Substitutions at the interface between an antibody Fv and a Rieske domain protein

The target is a Rieske domain-containing protein from Gemmatimonadota, and the sequence used here may be a single domain of it.

Target sequence: MRWRRNYDMVDQNQSHVWTRVAGLDQCAPGNLLGVEADGLRIVLANVDGTIYALEDQCSHQDLPLSDGYLEDDQVECIYHGARFDACTGTATALPGIKPVTTFNVDIRGGDIYVEIAG

The site has two main parts. One runs from Asp25 to Val35 and includes a strand whose backbone is available for hydrogen bonding. The other runs from Asp62 to Arg83 and mixes acidic residues (Asp67, Glu71, Glu76) with aromatic and aliphatic ones (Tyr69, Ile78, Tyr79).

The starting binder is an antibody Fv: VH: QVQLVQSGAEVKKPGASVKVSCKASGYTYSIYIDHWVRQAPGQGLEWMGRIIFSSAVTKYAPRLQDRVTMTRDTSTSTVYMELSSLRSEDTAVYYCARIEPDPDVPGISEMYWGQGTTVTVSS VL: DVVMTQSPLSLPVTLGQPASISCKSSQSVLQSVTSSKLNWFQQRPGQSPRRLIYKATNRDSGVPDRFSGSGSGTDFTLKISRVEAEDVGVYYCMQDQRLPFTFGQGTRLEIK

Predicted complex (target, then binder):
């Protein structure tokens, strides 16, 4: 379960690493923030004080979701207008069909950590 | 490479509507973000909204939401902005502007502007 | 709405001297730890606007290297290292982090 991605991948021989990606003060409520952890591009979404993390990619192309914006709990891709649930990565409005990968988030002493496969 | 050509100047009475066109020339890709920006005489710039050319998904400035409609025609590479219930304060130059993202480099884009369309609203 | 405040609003500059324009946003426009959704536009007299800088620091194609953008989050600066006659016009900052996208009031640059 902890090793699964949104695509139901199983049994990867990986270690998981918590990486500091930003200060909490850098991602204000209602904002997206693009960050990088171990070469992976991640977008943070602050939904009313709760930080979610998604792969920073509009699902059909390598275009950053962090160039878009957050409306309530939905991340909108400025390139296609696709919308994704910030918590689950599920596509919630066309043209979005394919979900976006999400990551676990932990807040430690005012810093944002994301769990990724090492 | 991209040239945006807008429709000609318009004179309208209060309460009428105006529809401004913006035709793109040159090579056309499926990803374009097309903005409309207006400028009242002697004033600054005001963002009106944008349309994503491929999907026709729109977002409008809340102050204009009830009166503005943006559409596009993929076969003619043209975007349109229609403003209804015109008032004298809608007198402005209306610009279209296109953002073309680089398909290979995230965060890089080109931006092109139309020549502007003067809309005058007077009784 | 995010309010963009430019200063000064009028900027007379001696030809060949540097110029600096400040833009302050009422809330953060950070896009990433290294970039902000802040743009600078130039509008020469009688012309359409032209983007000079995007993401706070990136010069657009064909923009001379005497133009530079700096700043992050809420405080931004456009600098012209040596003002030329063709630089006369109005300069606008604009944020595209939060809808509606908003412009500063504009800074009129004139040769003194």
């Amino acid at each position: 379960m902890r090793w699964r991605r949104n695509y139901d991948m199983v049994d990867q021989n990986q270690s998981h690493v918590w990486t500091r990606v930003a200060g909490l003060d850098q991602c204000a409520p209602g904002n997206l923030l693009g960050v990088e952890a171990d070469g992976l591009r991640i977008v943070l979404a602050n939904v009313d004080g709760t930080i979610y993390a998604l792969e920073d990619q509009c699902s059909h192309q390598d275009l950053p979701l962090s160039d878009g914006y957050l409306e309530d709990d939905q991340v909108e891709c400025i390139y296609h207008g696709a919308r994704f649930d910030a918590c689950t990565g599920t596509a919630t409005a066309l043209p979005g069909i394919k979900p976006v990968t999400t990551f676990n988030v932990d807040i430690r002493g005012g810093d944002i950590y994301v769990e990724i496969a090492g | 490479q991209v040239q945006l050509v807008q429709s000609g100047a318009e004179v309208k009475k209060p309460g009428a509507s105006v529809k401004v066109s913006c035709k793109a020339s040159g090579y056309t890709y499926s990803i374009y973000i097309d903005h409309w920006v207006r400028q009242a005489p002697g004033q600054g710039l005001e963002w009106m909204g944008r349309i994503i050319f491929s999907s026709a998904v729109t977002k409008y400035a809340p102050r204009l939401q009830d009166r503005v409609t943006m559409t596009r025609d993929t076969s003619t590479s043209t975007v349109y902005m229609e403003l209804s219930s015109l008032r004298s304060e809608d007198t402005a130059v209306y610009y279209c502007a296109r953002i073309e993202p680089d398909p290979d480099v995230p965060g890089i884009s080109e931006m092109y502007w139309g020549q502007g369309t003067t809309v005058t609203v007077s009784s | 709405d995010v309010v963009m405040t430019q200063s000064p609003l009028s900027l007379p500059v001696t030809l060949g001297q540097p110029a600096s324009i400040s833009c302050k946003s009422s809330q953060s426009v950070l896009q990433s730890v290294t970039s902000s959704k802040l743009n600078w536009f130039q509008q020469r007299p009688g012309q359409s606007p032209r983007r000079l800088i995007y993401k706070a620091t990136n010069r657009d194609s064909g923009v001379p290297d005497r133009f530079s953008g700096s700043g992050s989050g809420t405080d931004f600066t456009l600098k012209i290292s040596r003002v030329e006659a063709e630089d006369v016009g109005v300069y606008y900052c604009m944020q595209d982090q939060r809808l509606p996208f908003t412009f500063g009031q504009g800074t009129r640059l004139e040769i003194k």

Binder residues always carry the label VH or VL, and unlabelled residues belong to the target. Numbering is sequential along each chain and follows no antibody scheme. All structures and binding effects here are inferred by computation, not observed in experiments.

The first variant, VH I52F + VL L99Y, is predicted to be tolerated. VH Ile52 in CDR-H2 rests against Tyr79 and His80, whereas the phenylalanine lies against Glu76, Ile78 and Gly81. VL Tyr99 in CDR-L3 keeps the leucine's contact with Tyr69 and adds a hydrogen bond to Glu76, while VH Lys59 loses its salt bridge to that glutamate. Gains and losses may cancel, and the starting design is kept.

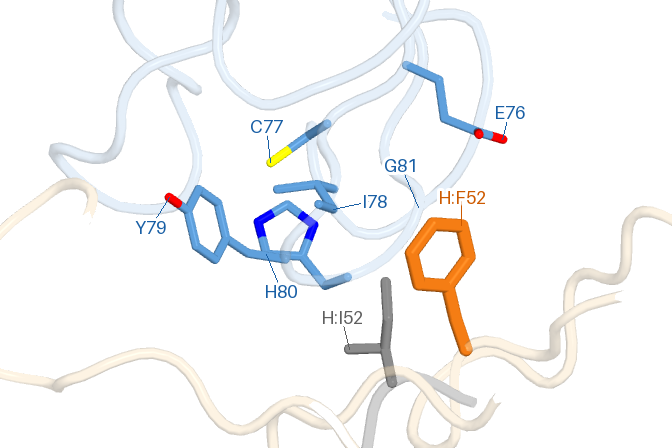
VH I52F beside target Glu76 to Gly81, with the old side chain in gray, the new one in orange and target residues in blue. Dashes in these pictures mark polar contacts in a single prediction; a bond that most other predictions lack is treated as absent in the text.

VL T57S + VL L99F is also tolerated in the prediction, and neither substitution is adopted. VL position 57 in CDR-L2 makes no lasting contact as threonine or serine. VL Phe99 meets Tyr69 as leucine does, so an aromatic ring seems to add little. The salt bridge from VH Lys59 to Glu76 again disappears.

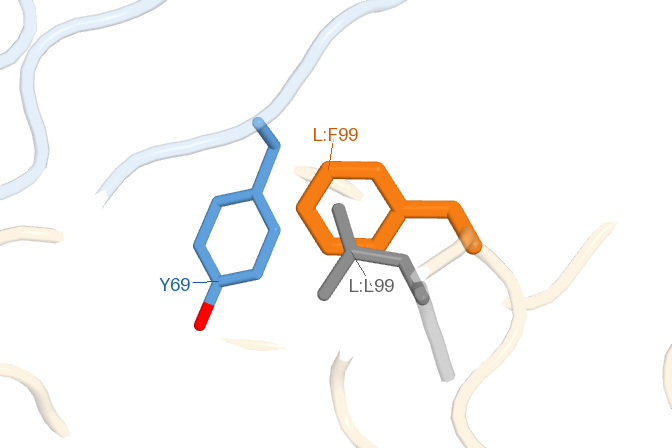
VL L99F next to target Tyr69.

With VH K59R + VL L99I, predicted binding is essentially unchanged. Arginine at this CDR-H2 position keeps the lysine's salt bridges to Glu71 and Glu76, remains near the like-charged Arg83, and adds packing and a hydrogen bond with Tyr69. VL Ile99 still touches Tyr69. The extra contacts bring no net benefit, so the starting design remains the best design so far.

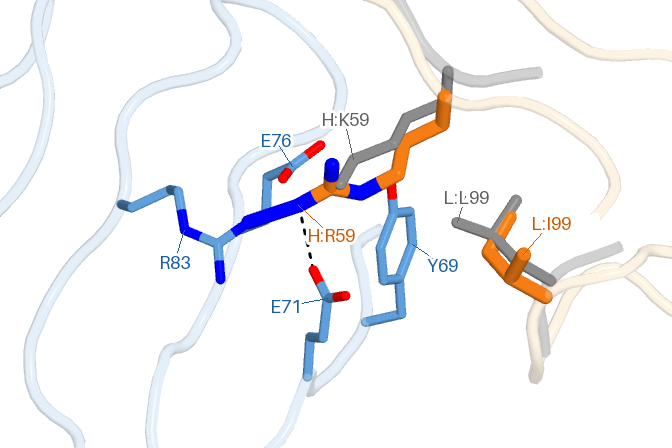
VH K59R + VL L99I with target Tyr69, Glu71, Glu76 and Arg83.

VH K59R + VL Q31L is predicted to be advantageous. The arginine makes the contacts just described. In CDR-L1, VL Gln31 hydrogen bonds to Ser66 and Asp67; leucine gives up those bonds, packs against Ser66 and preserves the backbone-to-backbone hydrogen bond with Gly34. Comparison with the previous variant points toward the leucine, perhaps because a nonpolar side chain costs less to bury, but neither substitution is tested alone. Both are carried forward.

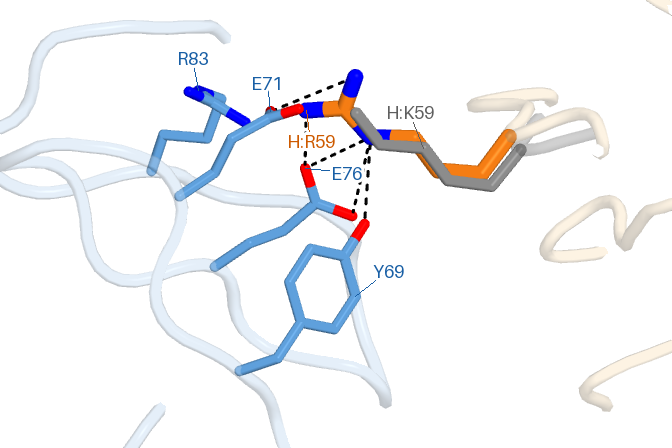
VH K59R among target Tyr69, Glu71, Glu76 and Arg83.

Next comes VL R98Q + VL F101W, which is computed to be advantageous. Both positions lie in CDR-L3. VL Gln98 reproduces the arginine's contacts, packing against Gly30 and hydrogen bonding to Asn31 and the Pro29 backbone, so these do not appear to need a positive charge. VL Phe101 has no steady partner, but tryptophan, with its ring NH, hydrogen bonds to Tyr69. Elsewhere, VL Gln27 gains contact with Ala28, and VH Ile52 trades Tyr79 for Ile78. The pair joins the best design so far.

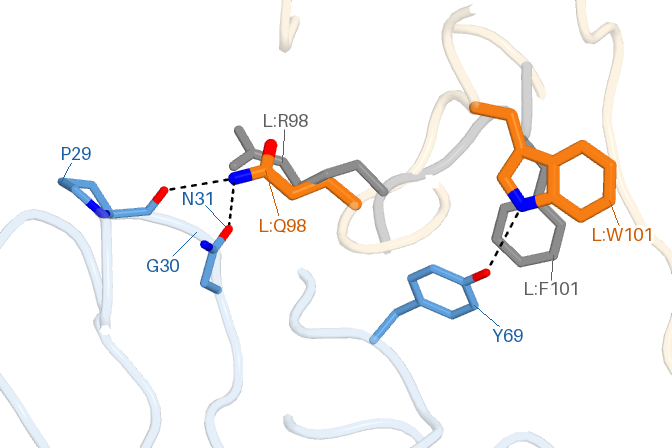
VL R98Q + VL F101W with target Pro29, Gly30, Asn31 and Tyr69.

VL S32Y + VL Q97L is predicted to be severely damaging. VL Ser32 in CDR-L1 only grazes Leu33 and Gly34, while tyrosine packs against Gly34 and Arg41 and hydrogen bonds to Arg41, Asp56 and Ser66. In CDR-L3, VL Leu97 still touches Asn31 but lacks the glutamine's hydrogen bond to the Leu32 backbone. An unsatisfied backbone group or the tyrosine's bulk could outweigh the new contacts. Both substitutions are discarded.

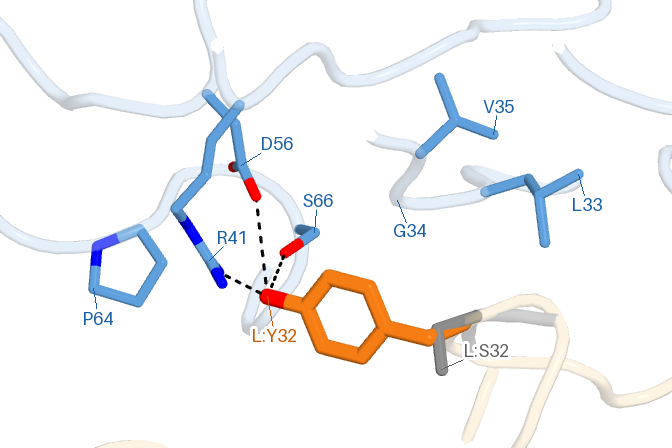
VL S32Y with nearby target residues, including Gly34, Arg41, Asp56 and Ser66.

For VH I33V + VL S28Y, the predicted effect is damaging. VH position 33 in CDR-H1 only brushes Ile78 with either side chain. In CDR-L1, VL Ser28 makes a backbone hydrogen bond to Asn31, which tyrosine exchanges for packing against Asp25 and Gln26. Its neighbor VL Gln27 loses Ala28 and Pro29, suggesting that the large ring shifts the loop. Neither substitution is kept.

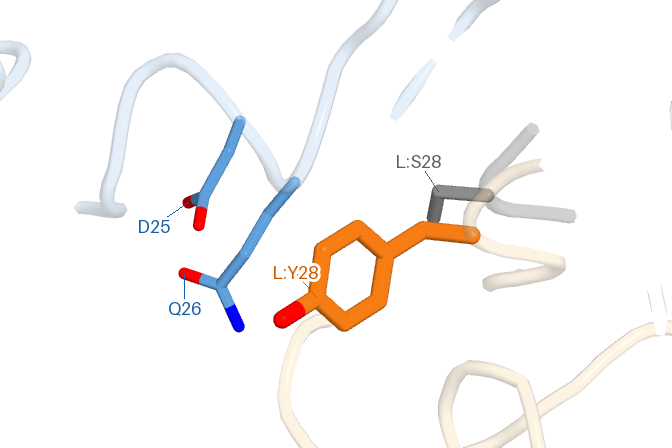
VL S28Y beside target Asp25 and Gln26.

VH R59K + VL Q98R restores two starting residues and is predicted to be damaging. VH Lys59 bridges only to Glu71, whereas arginine also reaches Glu76. VL Arg98 holds on to Pro29 and Gly30 but here lacks the hydrogen bond to Asn31, and VL Gln27 loses its contacts with Ala28, Pro29 and Asn31. Either reversal could be responsible, and the best design so far stands.

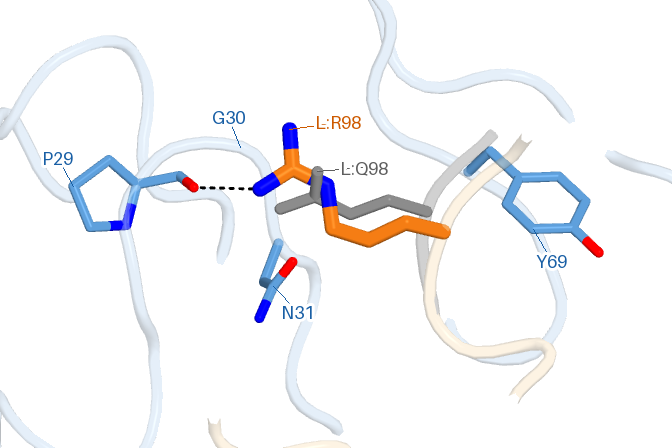
VL Q98R with target Pro29, Gly30, Asn31 and Tyr69.

VH R50Y + VL Q98F is expected to be damaging. In CDR-H2, the salt bridge from VH Arg50 to Glu76 becomes a tyrosine hydrogen bond, with added packing against Tyr69 and Ile78. VL Phe98 leans on Asn31 but loses the glutamine's hydrogen bonds. At both positions, ring packing may be a poor exchange for well-matched polar interactions, and the variant is set aside.

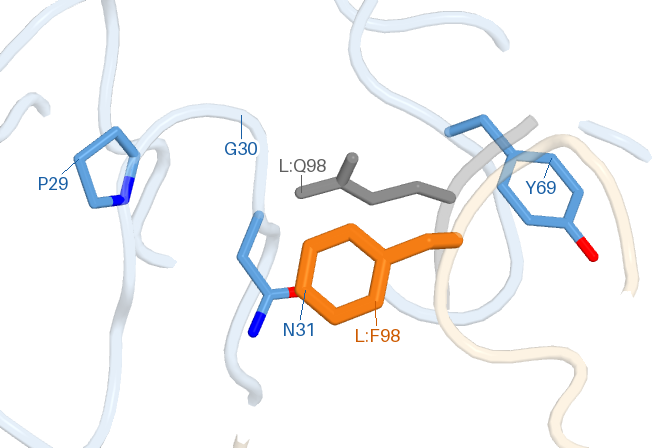
VL Q98F near target Pro29, Gly30, Asn31 and Tyr69.

The prediction for VH R50W + VL D96F is likewise damaging. VH Trp50 lies against Tyr69 and Ile78 but offers no charge to pair with Glu76. In CDR-L3, VL Asp96 has a backbone hydrogen bond to Tyr69, while phenylalanine finds no stable contact. This again suggests a value for the VH Arg50 salt bridge without isolating it. Neither substitution goes forward.

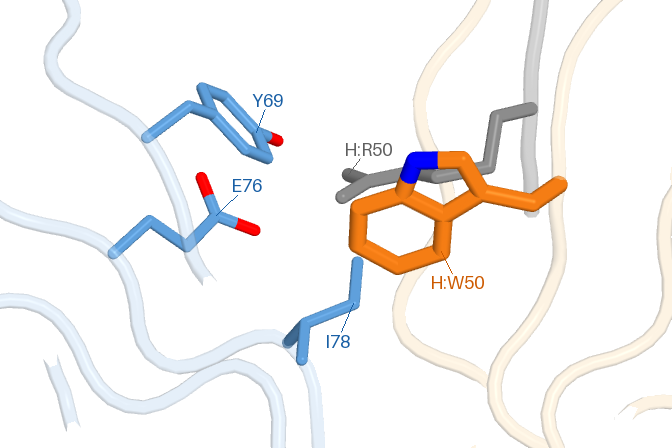
VH R50W with target Tyr69, Glu76 and Ile78.

VL V33P + VL D96N is predicted to be advantageous. VL Val33 in CDR-L1 merely skims Val21, Gln26, Leu33 and Gly34, whereas proline settles against Val35 and may stiffen the loop. VL Asn96 loses the backbone hydrogen bond to Tyr69, but removing a negative charge may suit this acidic site. VL Lys37 also rearranges, bonding to the backbones of Ser66 and Gly68 instead of Asp67, which it now packs against. This variant becomes the best design so far.

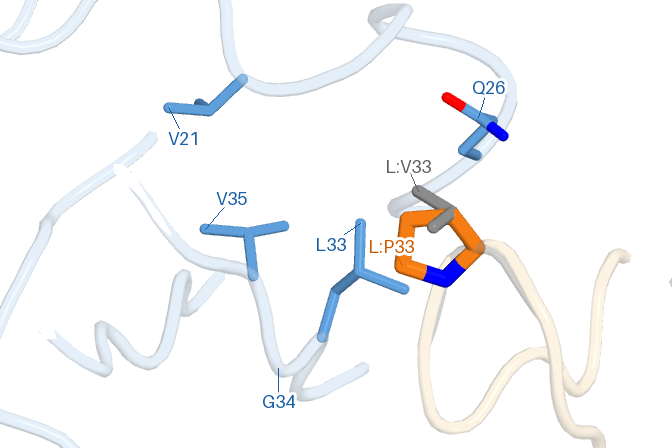
VL V33P among target Val21, Gln26, Leu33, Gly34 and Val35.

VH R59K + VL P33V is computed to be damaging. The lysine keeps Glu71 but loses Glu76, and the valine gives up Val35 for its former glancing contacts. The result is consistent with a benefit from the arginine's reach, the proline's fit or both, and the best design so far retains both.

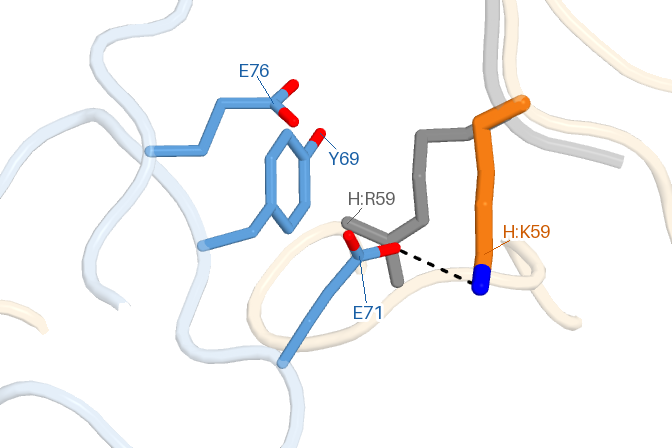
VH R59K beside target Tyr69, Glu71 and Glu76.

In VH R59K + VL N96D, the combined effect is predicted to be damaging. VL Asp96 recovers its backbone hydrogen bond to Tyr69, but VH Lys59 again misses Glu76, and VL Leu31 loses contact with Ser66. These losses or the restored negative charge may outweigh the recovered bond. The variant is dropped.

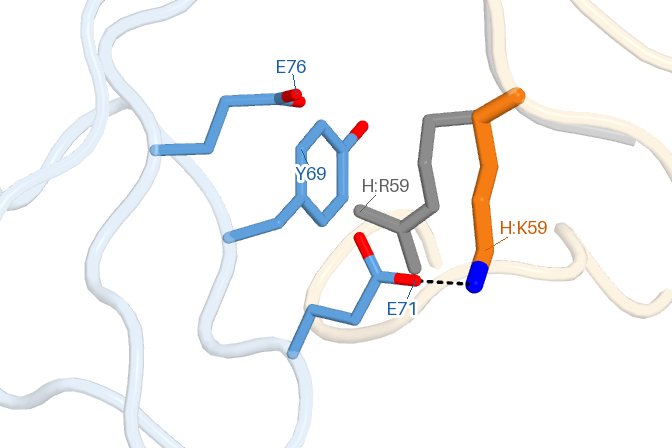
VH R59K with target Tyr69, Glu71 and Glu76.

VL L31Y + VL L99Y is predicted to be damaging and is not adopted. VL Tyr31 keeps the backbone pairing with Gly34 but loses the packing against Ser66, and VL Lys37 trades its bonds to the Ser66 and Gly68 backbones for one to Asp67. VL Tyr99 still contacts Tyr69. Because VL L99Y appears earlier in a tolerated variant, the ring at VL position 31 is the likelier cause, although the backgrounds differ.

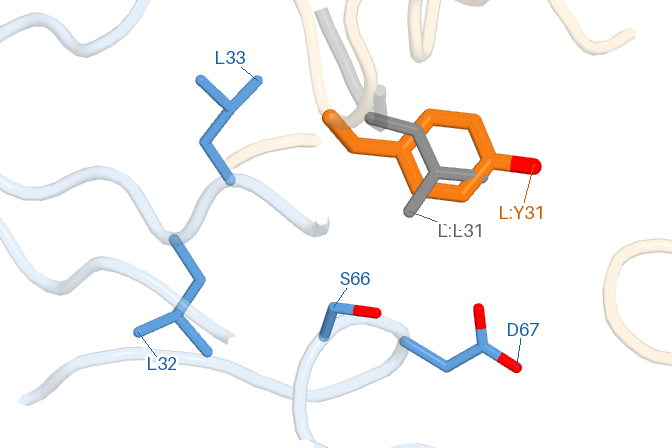
VL L31Y with target Leu32, Leu33, Ser66 and Asp67.

The best design overall carries VH K59R and VL Q31L + V33P + D96N + R98Q + F101W. It is predicted to bind far better than the starting design, and its interface is modelled with confidence.

Final sequence: VH: QVQLVQSGAEVKKPGASVKVSCKASGYTYSIYIDHWVRQAPGQGLEWMGRIIFSSAVTRYAPRLQDRVTMTRDTSTSTVYMELSSLRSEDTAVYYCARIEPDPDVPGISEMYWGQGTTVTVSS VL: DVVMTQSPLSLPVTLGQPASISCKSSQSVLLSPTSSKLNWFQQRPGQSPRRLIYKATNRDSGVPDRFSGSGSGTDFTLKISRVEAEDVGVYYCMQNQQLPWTFGQGTRLEIK

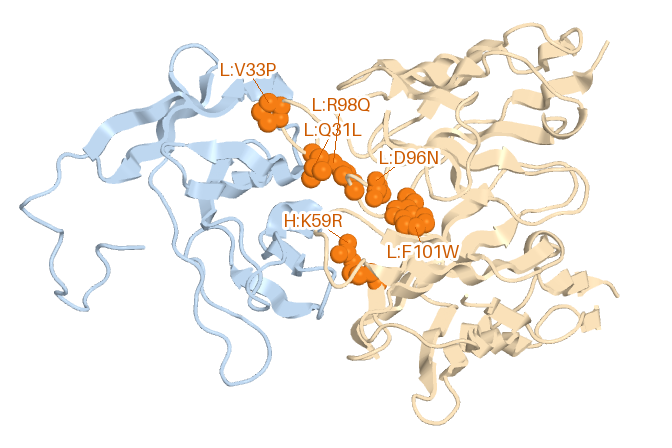
The final complex, with the target in pale blue, the binder in pale orange and side chains that differ from the start as orange spheres.

For this target, the predictions favor positive charge facing the acidic residues: VH Arg50 at Glu76, VH Arg59 spanning Glu71 and Glu76, and VL Lys37 beside Asp67. Nonpolar VH Ile31, VH Ile52, VH Val57 and VH Pro101 cover the loop from Ile78 to Gly81. The stretch from Ala28 to Leu32 appears to want hydrogen-bonding partners, supplied by VL Gln27, VL Ser28, VL Gln97 and VL Gln98. Moderately sized nonpolar residues suit VL positions 31 and 33, with leucine against Ser66 and proline against Val35. Around Tyr69, the favored combination includes tryptophan at VL position 101 and neutral asparagine at VL position 96, while VL position 99 accepts several hydrophobic side chains.

The predictions disfavor variants that place large rings at VL positions 28, 31 and 32, or that put aromatic or aliphatic side chains in place of the polar ones at VH position 50 and VL positions 96 to 98. Since every substitution is tested as part of a pair, these preferences are firmer for combinations than for any single residue.